Interviewer: An arginine sits on a helix of our target, among aspartates and hydrophobic side chains. The target is a Regulator of ribonuclease activity B domain-containing protein from Pseudomonadota, and the binder is a nanobody.

The target sequence is: MNARHTHDQDWPADADGDVFRRMQEDGFDFATPASIDFNVDFAEWPPSGELLSALAQRFNQVEVHEPDEYRGYISFIVSERVTYELVMSIQRLVSELAAPYGGICESWGVMQQP

The starting nanobody is: EVQLVESGGGLVQPGGSLRLSCAASGFTISSYIMSWVRQAPGKGLEWIGRIWDDGARYYNPSLKSLVTISRDNSKNTLYLQMNSLRAEDTATYYCARGEGHSFYLAYWGQGTTVTVSS

Predicted complex (target, then binder):
Amino acid sequence: MNARHTHDQDWPADADGDVFRRMQEDGFDFATPASIDFNVDFAEWPPSGELLSALAQRFNQVEVHEPDEYRGYISFIVSERVTYELVMSIQRLVSELAAPYGGICESWGVMQQP
Amino acid sequence: EVQLVESGGGLVQPGGSLRLSCAASGFTISSYIMSWVRQAPGKGLEWIGRIWDDGARYYNPSLKSLVTISRDNSKNTLYLQMNSLRAEDTATYYCARGEGHSFYLAYWGQGTTVTVSS
Repeated sequence: MNARHTHDQDWPADADGDVFRRMQEDGFDFATPASIDFNVDFAEWPPSGELLSALAQRFNQVEVHEPDEYRGYISFIVSERVTYELVMSIQRLVSELAAPYGGICESWGVMQQP
Repeated sequence: EVQLVESGGGLVQPGGSLRLSCAASGFTISSYIMSWVRQAPGKGLEWIGRIWDDGARYYNPSLKSLVTISRDNSKNTLYLQMNSLRAEDTATYYCARGEGHSFYLAYWGQGTTVTVSS
């Protein structure tokens, strides 16, 4: 392979960028689509049925998790190649959808294979 | 240095119960998202559940009726209570800590093995 162009893994210097740098250190396979879990947190419970319907139209496996001792939340899954741009765009879109109902999407994760 | 040490595994009969422990050092468990994950022999990883810094809990729906996650902040220890165990629950059980405010599991314990057999 001619190495005239190198991959530049310079994610932004922020909390999510730190996660991507750690994923790279761990040998995460960014080229293979993964199941990316997202959480939507709410200042007040329960979320509206309208929000639940909007999320279900866009995302798979939308689940409602009732409050226990603390807060409830909603989760959903996106099956794609994991990129910083994708994660940030999904969190922004869902936060905009959820904001009228007191929701915010700012936590995510993916399970690596051994 | 972040360390997680699981314990409490062993041989248990079908229908039995077991409580696993995860002793954490180098960080405060109530400041992070903590997870339990298992791996049956020859299988991939299967998440069991997570506990947020504020105590909220989320479980794999297929396991929700069988497991309970708890923690004791004074001992910096995470617990997994498992009930009504079956042979298919035979696995190595891991606790793990997320990176930052994500639940990408960056720190893992060595695992503790549970064998469900008559």

How do they meet?

Designer: The structures, and every verdict on whether binding rises, falls or holds, are computed rather than measured. Numbering is sequential along each chain, with no antibody scheme. That arginine is R22. The binder's CDR3 loop covers it and nearby V19, M23 and D26, and pairs with the backbone of target W108. CDR2 meets the target's strands and its loop around D68, while the framework lies against target M111. Each round mutates the best design so far, the template.

Interviewer: What does F103A do in CDR3?

Designer: Computed binding goes down. Alanine keeps the backbone hydrogen bond to target W108, but loses the ring's packing against D37, N39, S107, W108 and G109. Backbone pairing alone seems insufficient.

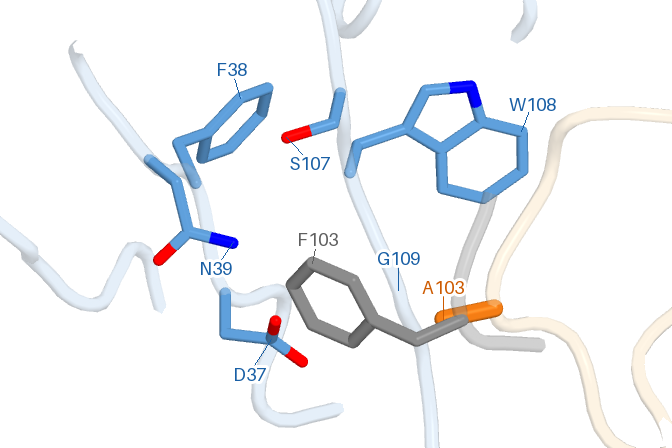
F103A beside target D37, N39 and W108, with the old side chain gray, the new one orange and target residues blue. The close-ups each come from a single predicted structure, whose polar contacts are dashed; the text goes by what most predictions agree on, which may be fewer bonds.

Interviewer: And S102L+Y104L, on either side of it?

Designer: Computed binding drops sharply. In the template both residues touch target V19, and Y104 also contacts M23 and hydrogen-bonds to D26. Leucine cannot make that bond, but the variant has no reliable placement, and neither mutation can be blamed alone.

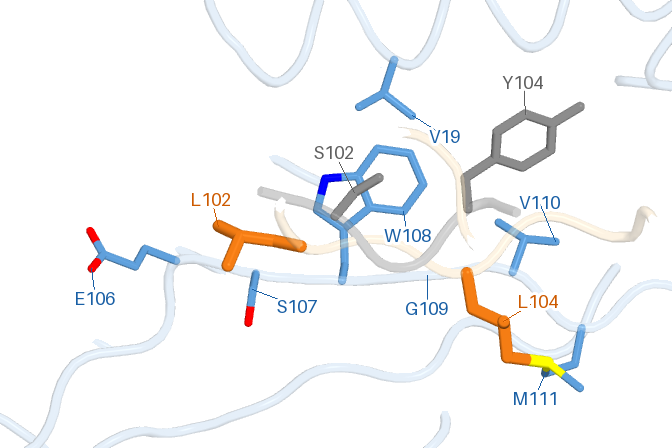
S102L+Y104L with target V19, W108 and V110.

Interviewer: What about A106Q, further along CDR3?

Designer: It lowers computed binding. Glutamine still rests against target R22, but the backbone hydrogen bond to it disappears, as do the salt bridges from binder E99 to R22 and binder R50 to D37. A longer side chain may disturb how the loop sits.

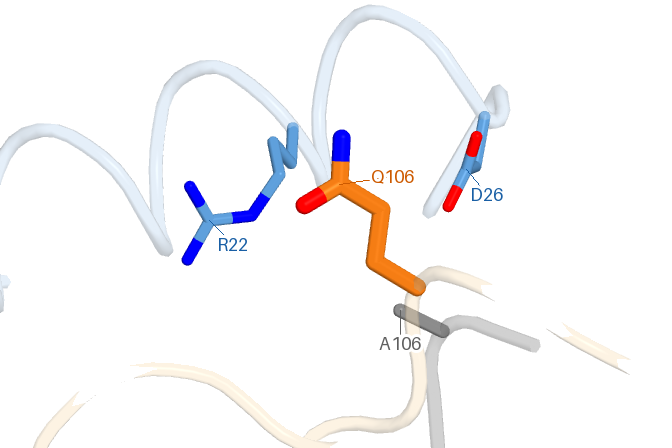
A106Q with target R22 and D26.

Interviewer: How does D53P+Y58R fare in CDR2?

Designer: Computed binding goes up, and this becomes the template. Arginine keeps the tyrosine's packing on target Y73 and adds a salt bridge to D41 and a hydrogen bond to N39. Binder K64 also pairs with target D68, though R50 loses its bridge. A positive charge plausibly suits this acidic strand. Position 53 makes no lasting contact either way, but proline could contribute through loop shape.

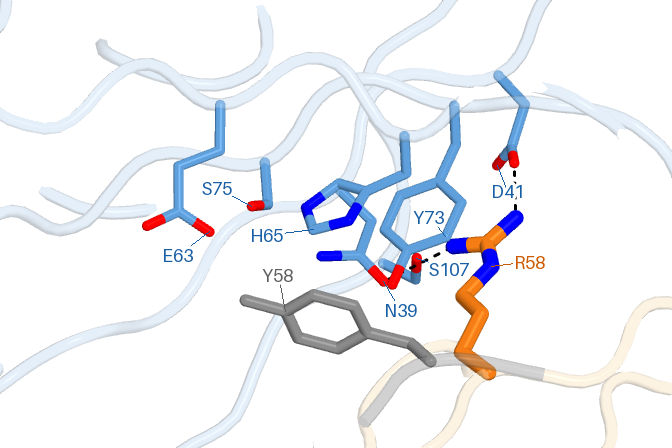
Y58R with target N39, D41 and Y73.

Interviewer: What comes of I33L+Y107W?

Designer: A fall in computed binding. In CDR3, tryptophan still lies against target R22 but loses the tyrosine's hydrogen bond to it. In CDR1, position 33 gives up a faint contact with target S107. The missing bond to R22 is a plausible cause, though not isolated.

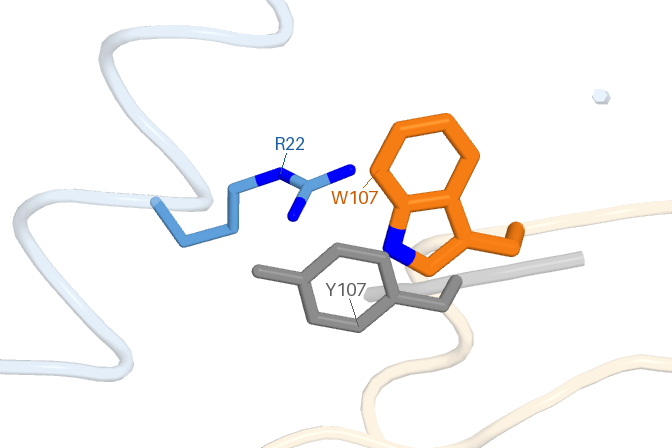
Y107W with target R22.

Interviewer: And W52S+A106D?

Designer: Computed binding goes down a long way. Serine in CDR2 loses the tryptophan's packing on target S107. Aspartate, despite its complementary charge, only grazes target R22 and loses the backbone hydrogen bond, while binder Y107 lets go of R22 too. Either mutation could be responsible.

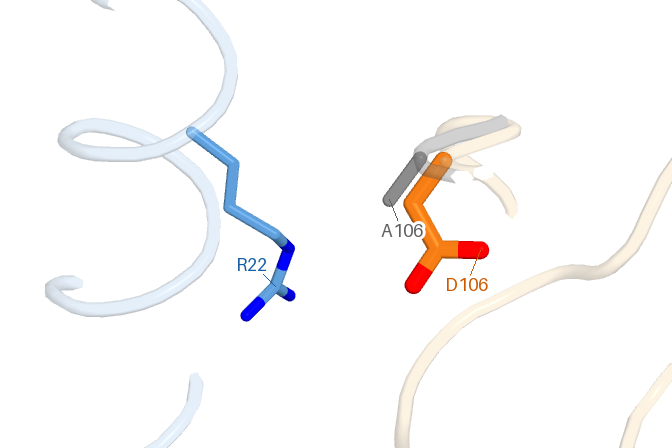
A106D with target R22.

Interviewer: What about W52T+A106Y, at the same positions?

Designer: This pair also reduces computed binding. Tyrosine lies against target R22 and D26 and hydrogen-bonds to E25, but threonine loses target S107. Every replacement of binder A106 forfeits the backbone bond to R22, suggesting that a small residue helps preserve it.

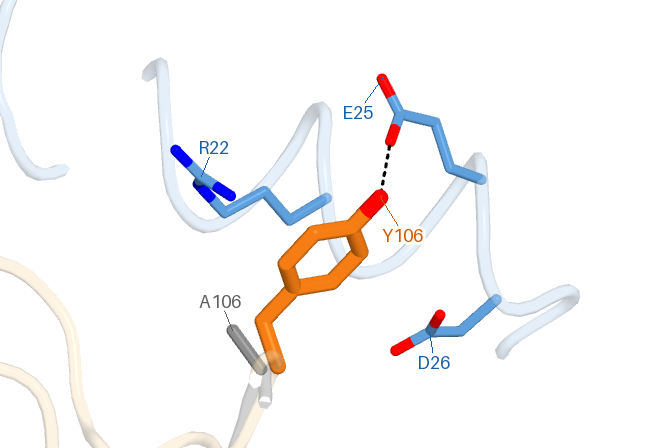
A106Y with target R22, E25 and D26.

Interviewer: What happens with R50F+R58L in CDR2?

Designer: Computed binding falls steeply, and the complex cannot be modelled with confidence. Binder R50 has no stable contact in the template, whereas R58 engages target N39, D41 and Y73. Leucine cannot supply the polar interactions, which may explain the loss, although R50F could also matter.

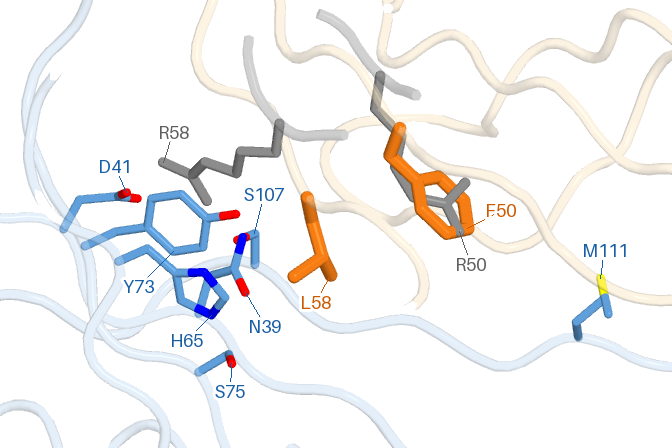
R50F+R58L with target N39, D41, Y73 and M111.

Interviewer: And a round with G55N+F103M?

Designer: Computed binding declines. Methionine touches the same target residues as phenylalanine and keeps the backbone bond, so its contacts don't explain this. In CDR2, position 55 loses a light touch on target Y70, and binder R57 and R58 lose hydrogen bonds to Y70 and N39. The cost may lie there.

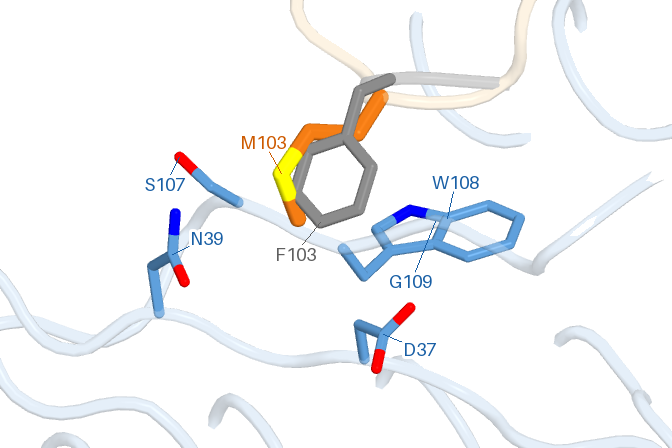
F103M with target D37, N39 and W108.

Interviewer: What does Y107E do?

Designer: It raises computed binding and joins the template. The tyrosine's hydrogen bond and packing with target R22 give way to a salt bridge. This mutation stands alone, so the gain is its own, probably because a carboxylate here is well placed to meet the arginine's charge.

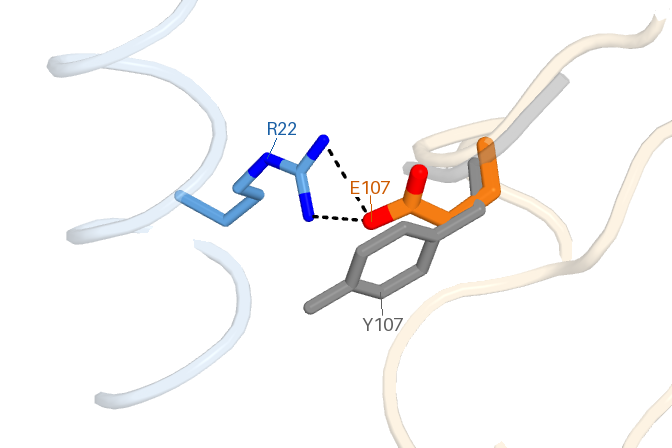
Y107E with target R22.

Interviewer: How about L105S, in the same loop?

Designer: Computed binding plunges. In the template, leucine rests on target Q112 and its backbone hydrogen-bonds to that residue. The variant yields no trustworthy structure, so it is only an inference that leucine's hydrophobic bulk holds CDR3 in place.

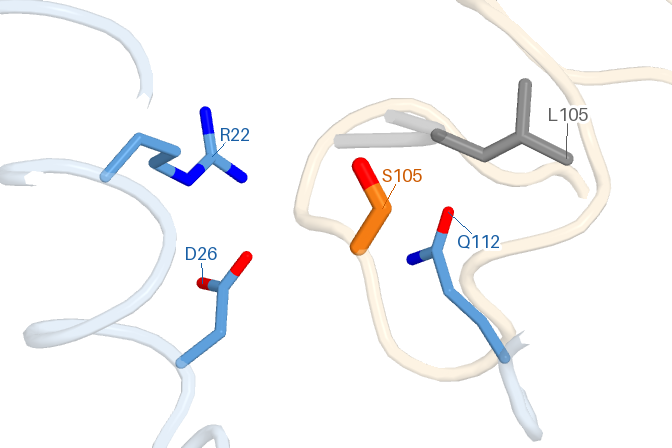
L105S, laid onto the earlier design's pose, with target R22, D26 and Q112.

Interviewer: And A56Y+Y104F?

Designer: Down goes computed binding, by a wide margin. The new CDR2 tyrosine gains contacts with target Y70 and R71. But phenylalanine at 104, lacking the hydroxyl, loses the bond to target D26 and the packing on V19, R22, V110 and Q112, keeping only M23. The hydroxyl may anchor the whole ring, though A56Y could share the blame.

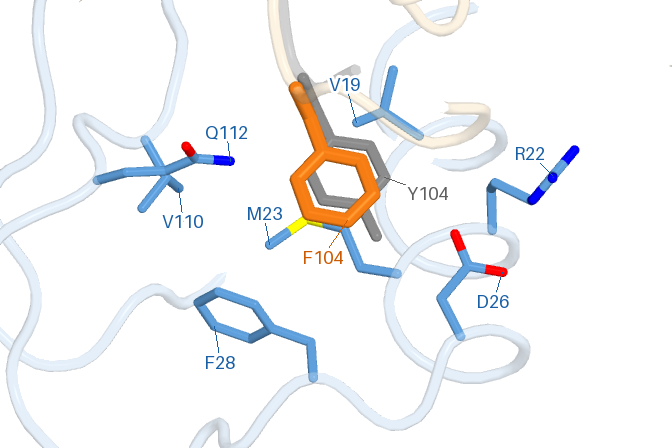
Y104F with target V19, M23 and D26.

Interviewer: What follows from E99I+S102N in CDR3?

Designer: Lower computed binding. Isoleucine keeps the packing on target V19 and R22 but cannot form the salt bridge. Asparagine keeps V19 and adds packing on target W108 and a hydrogen bond to its backbone. The lost charge pair may outweigh these, or the larger residue at 102 may itself be costly.

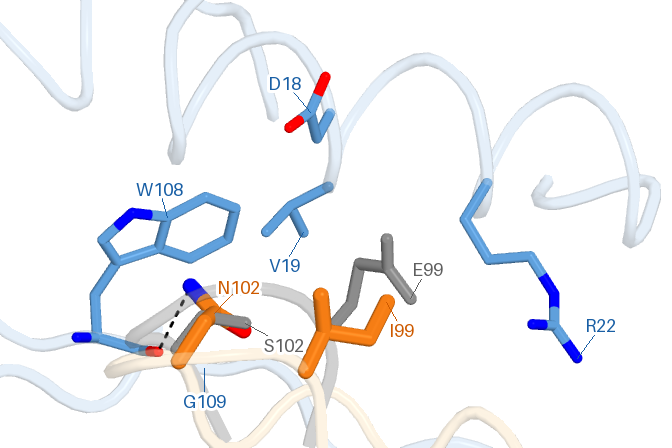
E99I+S102N with target V19, R22 and W108.

Interviewer: Where does G55M+F103R leave things?

Designer: Computed binding holds about level, so the template stays. Arginine keeps the backbone bond and packing with target W108, trading the ring's other contacts for a salt bridge to D37 and a hydrogen bond to S107. The methionine's backbone bonds to target Y70. Polar contacts may be compensating for lost packing.

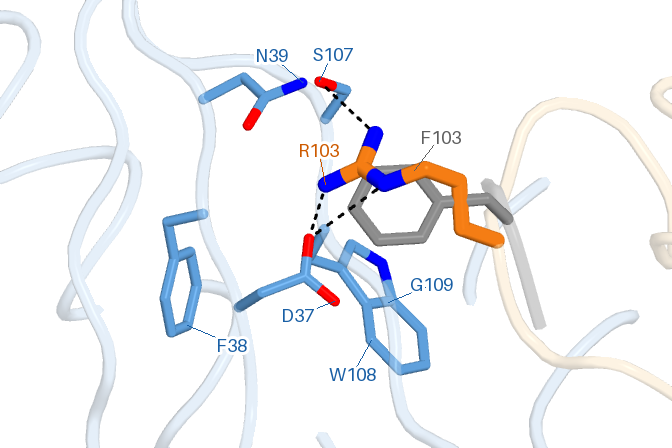
F103R with target D37, S107 and W108.

Interviewer: And R57K+Y104D?

Designer: There is a large drop in computed binding, with no dependable pose. In the template, binder R57 packs against and hydrogen-bonds to target Y70. Aspartate at 104 removes the ring and would put a negative charge near target D26. That looks unfavorable, but the two mutations aren't separated.

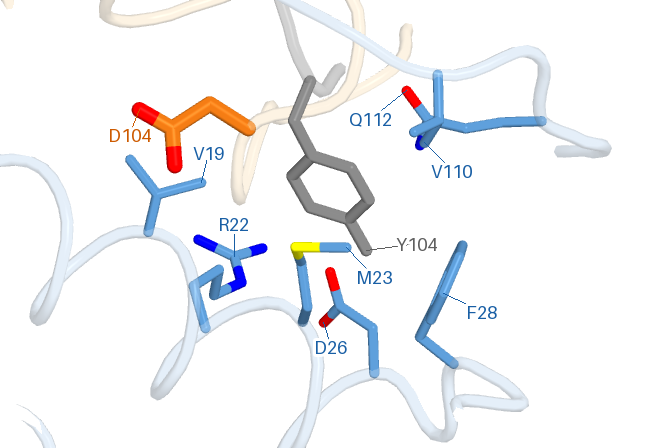
Y104D, laid onto the earlier design's pose, with target V19, M23 and D26.

Interviewer: What about A56V+G98S?

Designer: Computed binding rises, and both are carried forward. Valine settles against target Y70, which alanine only brushes, while position 98 in CDR3 has no persistent contact before or after. In the framework, V37 and L45 gain packing on target M111, and P61 on H65. Binder D54 loses its bridge to target R71 and binder R58 its bond to N39, but R58 also escapes a close approach to positive R71. A better overall fit may be the reason, and either mutation could contribute.

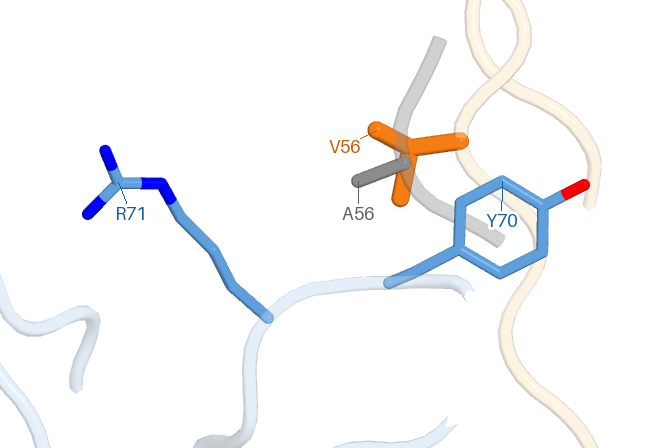
A56V with target Y70 and R71.

Interviewer: How does F103I+Y104W do?

Designer: Computed binding goes far down, and the binder's position becomes uncertain. The pair replaces both the ring lying on target W108 and G109 and the tyrosine bonded to target D26. A branched side chain and a bulkier ring may fit poorly, but there are no new contacts to confirm it.

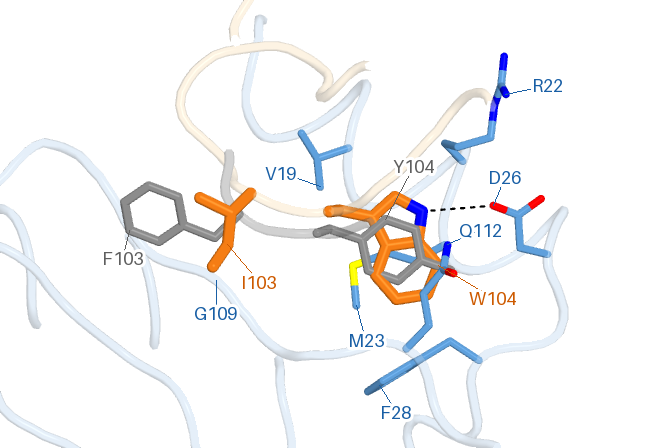
F103I+Y104W with target V19, M23, D26 and G109.

Interviewer: And S102V alone?

Designer: It takes computed binding down. Valine keeps target V19 and adds W108, and binder H101 reaches target A15 and D16. Yet binder F103 loses target N39, and binder V37 and L105 lose M111. Extra bulk here may shift the loop at its neighbors' expense.

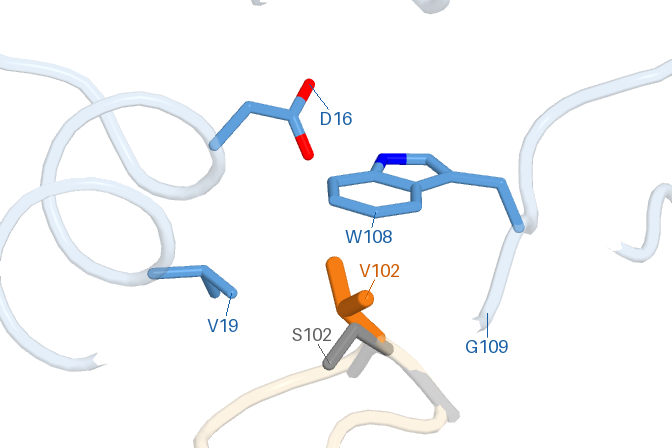
S102V with target D16, V19 and W108.

Interviewer: What does G55F+S102V give?

Designer: A steep fall in computed binding. Valine again adds target W108, with the same losses at N39 and M111. The drop exceeds that for S102V alone, which points to an added cost from G55F. Contacts don't explain it, since phenylalanine merely skims target Y70, as glycine does.

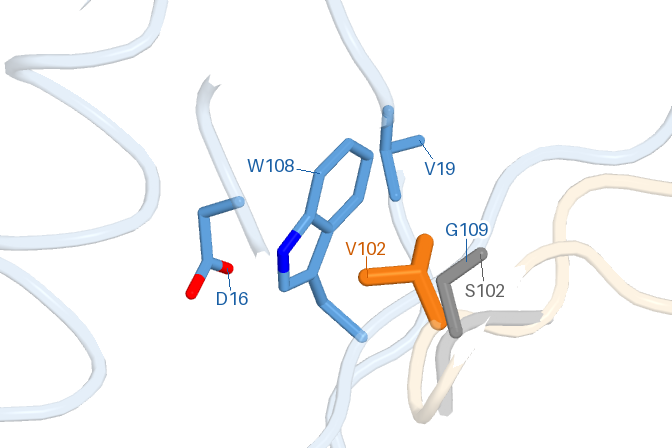
S102V in the paired variant, with target D16, V19 and W108.

Interviewer: Which design is best overall?

Designer: The one carrying D53P+A56V+Y58R+G98S+Y107E. Its computed binding is far above the start's, and its interface is confidently predicted.

Its sequence is: EVQLVESGGGLVQPGGSLRLSCAASGFTISSYIMSWVRQAPGKGLEWIGRIWPDGVRRYNPSLKSLVTISRDNSKNTLYLQMNSLRAEDTATYYCARSEGHSFYLAEWGQGTTVTVSS

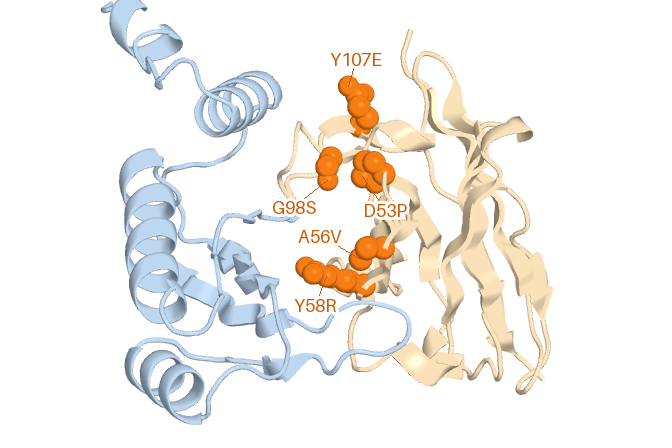
The whole final complex, with the target pale blue, the binder pale orange and side chains that differ from the start as orange spheres.

Interviewer: So what does this target want from a binder?

Designer: The predictions favor a CDR3 that surrounds target R22, with glutamates at 99 and 107 for salt bridges and a small alanine at 106 offering its backbone. They favor tyrosine at 104, covering target V19 and M23 while bonding to D26, with serine at 102 and leucine at 105. Position 103 pairs with the backbone of target W108 and seems to need a substantial side chain. Phenylalanine serves, and arginine keeps level when accompanied by G55M.

In CDR2, they favor arginine at 58 against target D41 and Y73, and valine at 56 beside binder R57 on target Y70, though each of those mutations arrives with a partner. Hydrophobic framework residues at 37 and 45 cover target M111.

They argue against shrinking binder 103 or 105 and against enlarging 102 or 106. Every pair that replaces Y104 does far worse in prediction, and pairs that remove W52, R58 or E99 also lose ground. Above all, a new local contact is no guarantee of better computed binding when established contacts disappear with it.